Antibody mutations against a HIT domain-containing protein

A glycine in a surface helix leaves a patch of bare backbone on the target, a HIT domain-containing protein from Pseudomonadota. The site around it includes a tyrosine, a phenylalanine, several acidic side chains and the end of the target chain. The binder is an antibody Fv.

Target sequence: MTNCVLCKDELKPEEGQLIWRGDDCRVIMVNDPDLPGFCRVIWNRHVAEMTDLSYGERDHLMTLVFAVEEAVRHVMHPDKVNIAALGNMVPHIHWHVIPRFKDDAFFPGSAWSKKTQETKASTLEARRKKSQELPAAIKSVIANLS

Starting Fv: VH: QVQLQESGPGLVKPSETLSLTCTVSGFLVGYGINHWVRQAPGKGLEWLGVILYGGITNYNTPFTSRLTISVDTSKNQFSLKLSSVTAADTAVYYCARAKGSGLAHWGQGTLVTVSS VL: EIVLTQSPDFQSVTPKEKVTITCRASQSIKSALHWYQQKPDQSPKLLIKHASTLLSGIPSRFSGSGSGTDFTLTINSLEAEDAATYYCQQNQQYPWTFGQGTKLEIK

Backbone model:
Amino acid sequence: MTNCVLCKDELKPEEGQLIWRGDDCRVIMVNDPDLPGFCRVIWNRHVAEMTDLSYGERDHLMTLVFAVEEAVRHVMHPDKVNIAALGNMVPHIHWHVIPRFKDDAFFPGSAWSKKTQETKASTLEARRKKSQELPAAIKSVIANLS
Amino acid sequence: QVQLQESGPGLVKPSETLSLTCTVSGFLVGYGINHWVRQAPGKGLEWLGVILYGGITNYNTPFTSRLTISVDTSKNQFSLKLSSVTAADTAVYYCARAKGSGLAHWGQGTLVTVSS
Amino acid sequence: EIVLTQSPDFQSVTPKEKVTITCRASQSIKSALHWYQQKPDQSPKLLIKHASTLLSGIPSRFSGSGSGTDFTLTINSLEAEDAATYYCQQNQQYPWTFGQGTKLEIK
């Protein structure tokens, strides 16, 4: 679909940061004010559903998703990581990898639910600062996947 | 660059277990998609199996009862064990690593002969 | 299991000519078809992934096409160094399978 925002592969600085690009996938860090460390693993071609991928493609994509989760766990030390595909708004394969904390704005709801609380400003700023280590950590893990 | 090197005995007796190790250099084995492929003398390539992130394996149908693929992260290696071998298991054995969809990285191969 | 049948099994070819190798899958594999070159006493080398994507460092005289069940590897203007055995391989589903191979020799 030529109007798919993920097909255009154009990321405005206020939306996030490209961390890594490969032949078939790319990884970004989303600029989310409430959820520092929120990452996406995006399939480069326009494919709507995971089962439209070959098993080789599924293996590759999910290995990257798990590698990103590993890096997020190591850097951010979250209480839980959420991994979700969803895609109702943008039907193009992408996986969300979201570090979650018991004091984050949405806990225990999903990142798409109503806010239930406010995170202490100093805590949120510390997490944003820590999240700046994620690009290097993710690139390092992916380099081991060759 | 990724480098893969097969090692293990070149001669195995019938009914015994063929055991090979692939040493991965410069990269962590646990984050890869690691395959074994073999080629009998004068014959084509035969896919044996794969080990994925987290230790999930898939084996080619004829080998499901005899084949074990495993990873040793402390040594940065992955291994092949094929039990109850016969002369039909004589082949060059390759370890290979996927990059995206294809097997982009291959070891040099090691010949294993099954003979008394 | 998905069977890949290559054609021809063997071809004797003259340098500078166009060479076409086919691979037919027993059921649709969409575009999950990959091509390898294997020279004598060497490991296989990935040439083309996902039916038509040429790997970095592979000469542009190599190309791939097709989808579904019928796939083609083309060498436009064969060079002597292209004498080798060529394999197609699918990873649409498990078990992954290879074609039986196509051996190219120089006349």
């Amino acid at each position: 679909m030529t109007n798919c925002v993920l097909c255009k592969d154009e990321l405005k600085p206020e939306e996030g940061q490209l961390i890594w690009r490969g032949d078939d996938c790319r990884v970004i860090m989303v600029n989310d004010p409430d959820l520092p460390g929120f990452c996406r693993v995006i399939w480069n071609r326009h494919v709507a559903e995971m089962t439209d991928l070959s098993y080789g493609e599924r293996d590759h994509l999910m290995t990257l998703v798990f590698a990103v989760e590993e890096a997020v766990r190591h850097v951010m030390h979250p209480d839980k990581v959420n991994i979700a595909a969803l895609g109702n708004m943008v039907p193009h394969i992408h996986w969300h990898v979201i570090p979650r904390f018991k004091d984050d704005a949405f806990f225990p709801g999903s990142a798409w639910s109503k806010k239930t609380q406010e995170t202490k400003a100093s805590t949120l700023e510390a997490r944003r600062k820590k999240s700046q280590e994620l690009p290097a950590a993710i690139k390092s893990v992916i380099a081991n996947l060759s | 660059q990724v480098q893969l090197q097969e090692s293990g005995p070149g001669l195995v007796k019938p009914s015994e277990t063929l055991s090979l190790t692939c040493t991965v250099s410069g990269f962590l084995v646990g984050y890869g998609i690691n395959h074994w492929v073999r080629q009998a003398p004068g014959k084509g390539l035969e896919w044996l199996g794969v080990i994925l992130y987290g230790g999930i394996t898939n084996y080619n149908t004829p080998f499901t009862s005899r084949l074990t693929i495993s990873v040793d992260t402390s040594k940065n290696q992955f291994s092949l064990k094929l039990s109850s071998v016969t002369a039909a298991d004589t082949a060059v054995y390759y370890c290979a690593r996927a990059k995206g969809s294809g097997l982009a990285h291959w070891g040099q191969g090691t010949l294993v002969t099954v003979s008394s | 299991e998905i069977v890949l049948t290559q054609s021809p099994d063997f071809q004797s070819v003259t340098p500078k000519e166009k060479v076409t190798i086919t691979c037919r899958a027993s059921q649709s594999i969409k575009s999950a078809l990959h091509w390898y070159q294997q020279k004598p006493d060497q490991s296989p080398k990935l040439l083309i992934k996902h039916a038509s994507t040429l790997l970095s460092g592979i000469p542009s005289r190599f190309s791939g096409s097709g989808s579904g069940t019928d796939f083609t590897l083309t060498i436009n203007s064969l060079e002597a160094e292209d004498a080798a055995t060529y394999y197609c391989q699918q990873n649409q589903q498990y078990p992954w399978t290879f074609g039986q191979g196509t051996k190219l020799e120089i006349k």

Nothing here is measured in a lab: the structures and the effect of each mutation are computed predictions. Binder residues carry H: for the heavy chain or L: for the light chain, and target residues have no prefix. Numbering is sequential along each chain. Each mutant is made from, and compared with, the baseline, which is the best design so far and at first the starting Fv.

1. What does L:W96K do in CDR-L3? The mutant scores far below the baseline. L:Trp96 lies against Gly56, and with lysine in its place the Fv has no reliably predicted binding position. A broad ring can cover the backbone that a glycine leaves exposed, whereas a flexible, charged side chain probably makes a poor cover. The tryptophan stays.

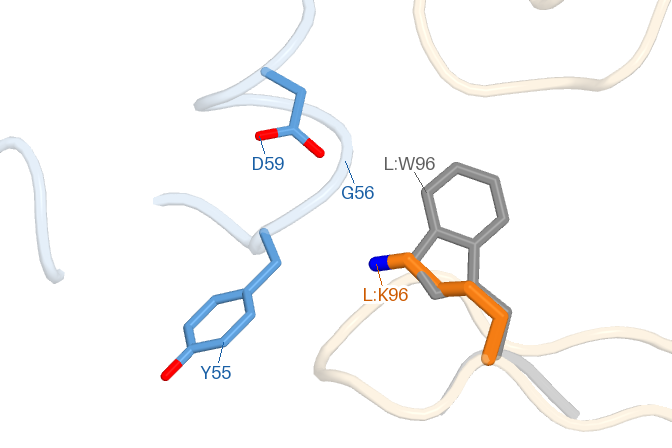
L:W96K beside Tyr55, Gly56 and Asp59, with the old side chain in gray, the new one in orange and the target residues in blue. Only one of the repeated predictions is pictured each time, with dashes for its possible hydrogen bonds; some don't hold up in repeat predictions, and the text doesn't count them.

2. How does H:Y53F + L:K30R fare? Predicted affinity is about unchanged. In CDR-H2, H:Tyr53 rests on Thr63 and Phe66 and hydrogen-bonds to Glu70. Phenylalanine, lacking the hydroxyl, simply rests against Phe66 and Glu70. In CDR-L1, L:Lys30 only grazes Thr51 and Asp52, while arginine lies against Asp52 and bonds to its backbone. The contact between L:Trp96 and Gly56 also drops out. These changes may cancel or may each matter little, and neither mutation is kept.

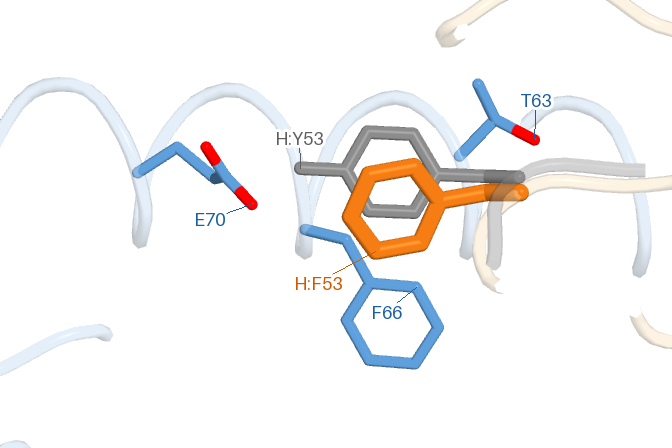
H:Y53F with target residues Thr63, Phe66 and Glu70.

3. What follows from H:A98F in CDR-H3? The result is a large predicted loss. H:Ala98 makes only glancing contact with Leu145, and the phenylalanine mutant cannot be placed on the target with confidence. A likely reading is that there is room for a methyl group here but not for a ring, which would crowd the interface or distort the loop. The baseline keeps alanine.

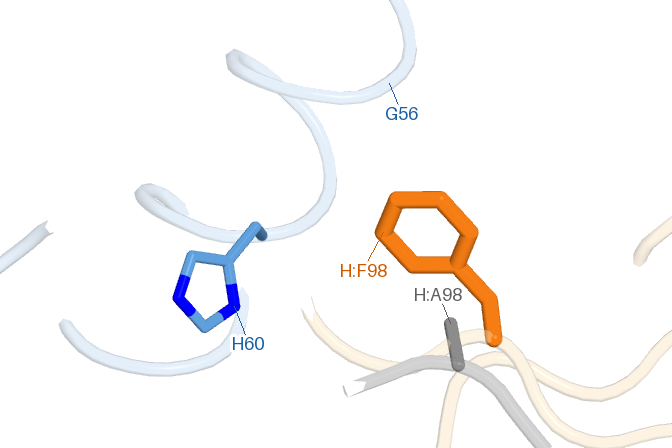
H:A98F with target residues Gly56 and His60.

4. Where does H:Y53H + L:N91T rank? It scores below the baseline and is set aside. H:Tyr53 normally contacts Thr63, Phe66 and Glu70, while L:Asn91 in CDR-L3 sits against Gly56 and forms backbone-to-backbone hydrogen bonds with Tyr55 and Gly56. The mutant's placement is too uncertain to show what replaces these contacts. Histidine offers a smaller, more polar ring, and threonine branches close to the backbone, so either could be responsible.

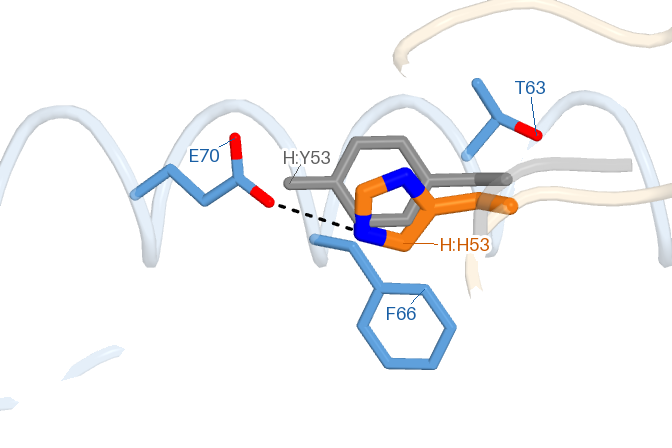
H:Y53H near Thr63, Phe66 and Glu70 of the target.

5. What is the effect of L:K49R + L:Q92I? The modelled interaction gets weaker. The framework residue L:Lys49 forms a salt bridge with Asp23, and arginine reaches both Asp23 and Asp24. In CDR-L3, isoleucine preserves the contact of L:Gln92 with Ser54 and its backbone bond to Tyr55, but neighbouring L:Gln93 no longer rests on Tyr55. That loss may contribute, though the two mutations cannot be separated. Despite its extra salt bridge, the mutant is dropped.

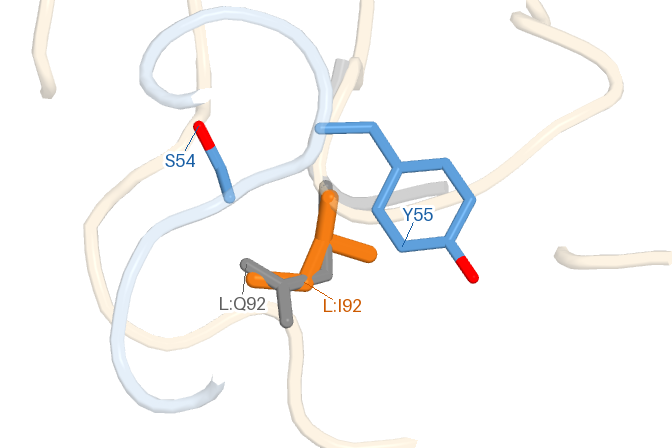
L:Q92I beside target residues Ser54 and Tyr55.

6. What happens with L:N91L alone? The mutant scores about level with the baseline. Like asparagine, leucine sits against Gly56 and bonds to Tyr55 and Gly56 through its backbone, and H:Ser101 gains a contact with Gly56. Main-chain bonds need no side-chain amide, which probably explains why leucine is tolerated, although other shapes need not fit as well. The starting Fv remains the baseline.

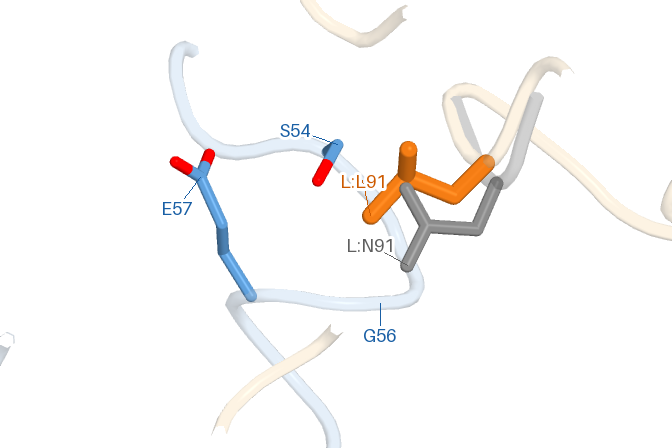
L:N91L with target residues Ser54, Gly56 and Glu57.

7. How does H:F27V + H:S101N compare? Predicted affinity increases. In CDR-H1, valine lies against Asn144 as H:Phe27 does. In CDR-H3, H:Ser101 brushes Asp24 and Glu57, and asparagine adds an equally faint contact with Gly56. Elsewhere, H:Arg97 gains a hydrogen bond to the backbone of Ser146. The loops may settle better against the end of the target chain, but these small shifts do not show which mutation helps. Both enter the baseline.

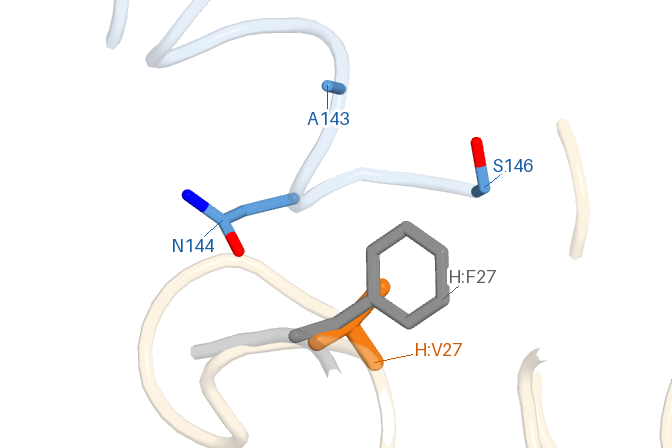
H:F27V near Ala143, Asn144 and Ser146 of the target.

8. What does H:V27E do at the same CDR-H1 position? This mutant is expected to be a much weaker binder. H:Val27 rests on Asn144, whereas the glutamate version yields no dependable model of the complex. Phenylalanine and valine are both nonpolar and both make the contact, so the likely trouble is a negative charge, costly to bury and unwelcome near an acidic site. Valine is retained.

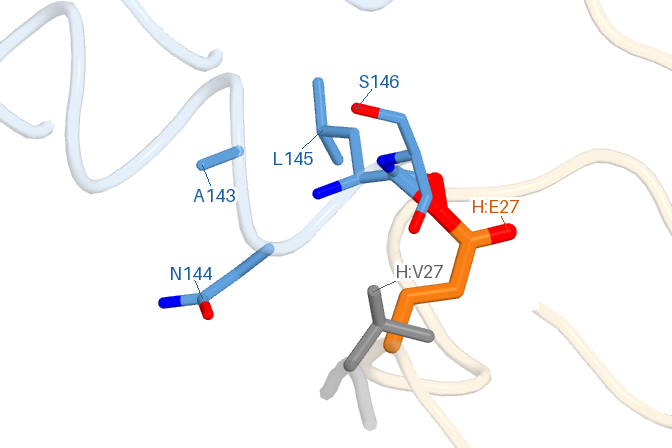
H:V27E with target residues Ala143, Asn144, Leu145 and Ser146.

9. What about H:Y53F on its own? The modelled interaction stays about as strong. In this baseline H:Tyr53 lies against Phe66 and hydrogen-bonds to Glu70, and phenylalanine touches both without the bond. With the mutation isolated, the hydroxyl appears dispensable as long as the six-membered ring remains against the helix. Tyrosine stays.

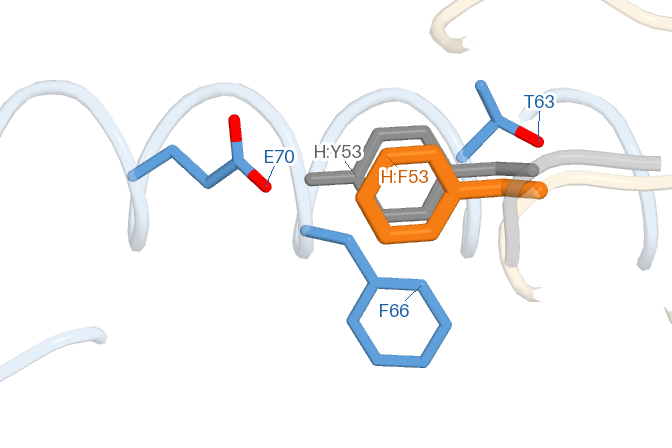
H:Y53F beside target residues Thr63, Phe66 and Glu70.

10. What comes of L:K49F + L:Y94F? Predicted affinity decreases sharply. In the baseline, L:Lys49 forms salt bridges with Asp23 and Asp24, while L:Tyr94 in CDR-L3 rests on Tyr55 and hydrogen-bonds to Asp59. No trustworthy binding geometry emerges for the mutant. Each phenylalanine removes a polar partner for a target carboxylate, a plausible cause, though the share of each is unknown. Neither is carried forward.

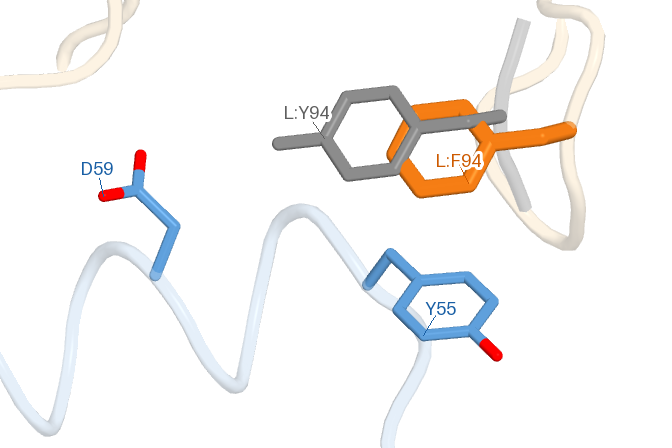
L:Y94F with target residues Tyr55 and Asp59.

11. How does the Fv respond to H:R97N + L:N91T? The pair brings a predicted loss. H:Arg97 in CDR-H3 bonds to the backbone of Asn144 and Ser146, while the shorter asparagine merely grazes Leu145. H:Tyr31 also loses its contact with Asn144, and the backbone of H:Leu28 switches to bonding with that residue's main chain. At L:Asn91, threonine keeps the backbone bond to Gly56 and adds one to Tyr55, but no longer sits closely against Gly56. Losing arginine's reach is a reasonable explanation, yet L:N91T also appears in the lower-scoring mutant 4 and may share the blame. The baseline stands.

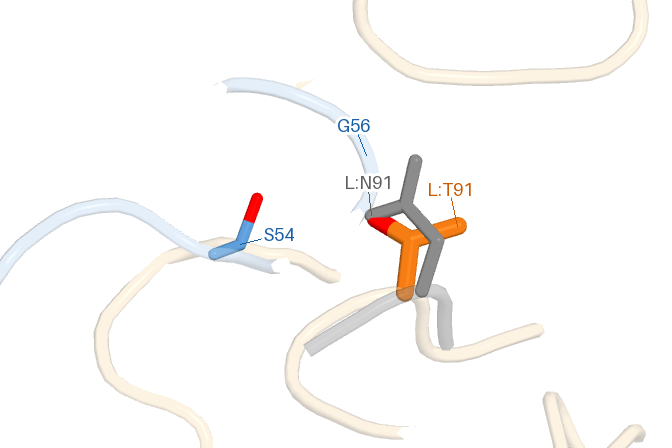
L:N91T near Ser54 and Gly56 of the target.

12. Where does H:L28Q + L:Q92L land? It scores about the same as the baseline. In CDR-H1, glutamine lies against Asn144 and bonds to it through the backbone, just as H:Leu28 does. Leucine likewise preserves the contacts of L:Gln92 with Ser54 and Tyr55, and H:Tyr53 regains contact with Thr63. Both mutated positions hydrogen-bond through their main chains, which may explain why these particular swaps are tolerated. Neither is adopted.

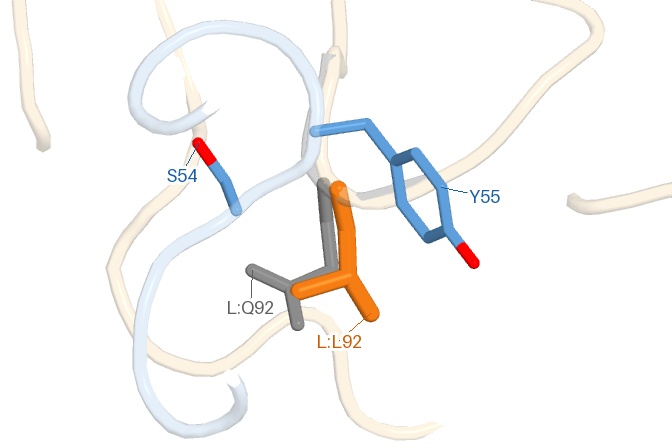
L:Q92L with target residues Ser54 and Tyr55.

13. What results from H:L28I + H:G102V? The modelled interaction gets stronger. Isoleucine keeps the contacts of H:Leu28 with Asn144, and neither H:Gly102 nor its replacement in CDR-H3 touches the target steadily. Next door, however, H:Asn101 now hydrogen-bonds to Asp24 and presses against Gly56 and Glu57, while L:His50 loses a hydrogen bond to Arg45. Valine is less flexible than glycine and may hold the loop in a useful shape, but no mutant isolates its effect. Both mutations join the baseline.

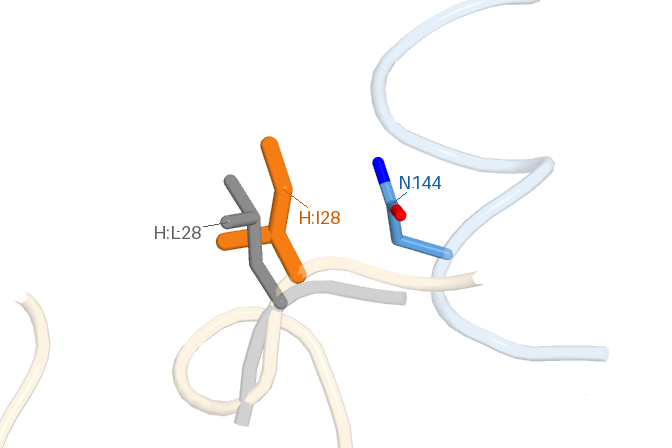
L28I in the heavy chain, beside target residue Asn144.

14. What does H:Y31K do in CDR-H1? The mutant is expected to be a stronger binder. H:Tyr31 lies against Glu70, Val141 and Asn144. Lysine gives up Val141, stays against Asn144 and forms a salt bridge with Glu70. Its hydrocarbon stem probably replaces some of the ring's packing, while its positive tip suits the carboxylate better. The mutation is kept.

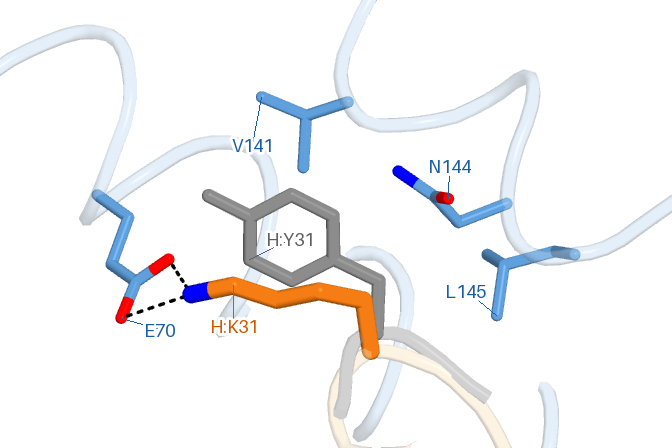
H:Y31K with target residues Glu70, Val141, Asn144 and Leu145.

The best design of the series is mutant 14, which carries H:F27V + H:L28I + H:Y31K + H:S101N + H:G102V and an unchanged light chain. It scores far above the starting Fv, and its interface is predicted with confidence.

Final Fv: VH: QVQLQESGPGLVKPSETLSLTCTVSGVIVGKGINHWVRQAPGKGLEWLGVILYGGITNYNTPFTSRLTISVDTSKNQFSLKLSSVTAADTAVYYCARAKGNVLAHWGQGTLVTVSS VL: EIVLTQSPDFQSVTPKEKVTITCRASQSIKSALHWYQQKPDQSPKLLIKHASTLLSGIPSRFSGSGSGTDFTLTINSLEAEDAATYYCQQNQQYPWTFGQGTKLEIK

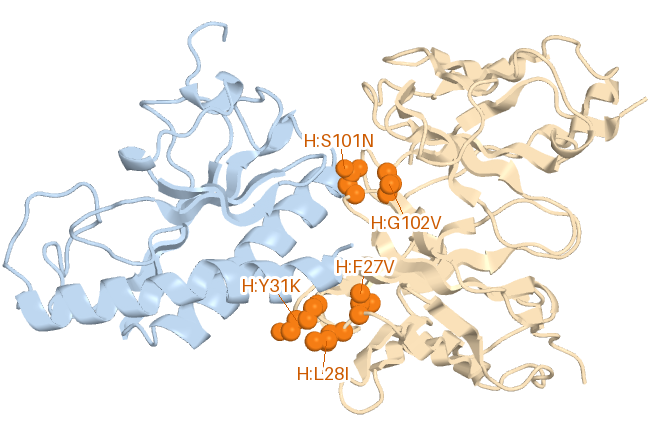
The whole final complex, with the target in pale blue, the binder in pale orange and the side chains that differ from the start as orange spheres.

What does this target want from a binder? The predictions favor positive or hydrogen-bonding partners for its acidic residues: H:Lys31 for Glu70, L:Lys49 for Asp23, H:Asn101 for Asp24 and L:Tyr94 for Asp59. Of these, only H:Lys31 is supported by a single mutation. They also favor aromatic rings against the helix, with L:Trp96 at Gly56 and either H:Tyr53 or H:Phe53 at Phe66, while the backbones of L:Asn91 and L:Gln92 pair with Gly56 and Tyr55.

At the end of the target chain, the favored arrangement has nonpolar H:Val27 and H:Ile28 against Asn144, with the long H:Arg97 reaching its backbone. CDR-H3 does best in these models with a small H:Ala98, and H:Val102 may support it indirectly. The predictions argue against lysine in place of L:Trp96, glutamate in place of H:Val27 and a bulky ring in place of H:Ala98. Less certainly, because the evidence comes from paired mutations, they disfavor threonine in place of L:Asn91, shortening H:Arg97, and stripping the polar groups from L:Lys49 and L:Tyr94.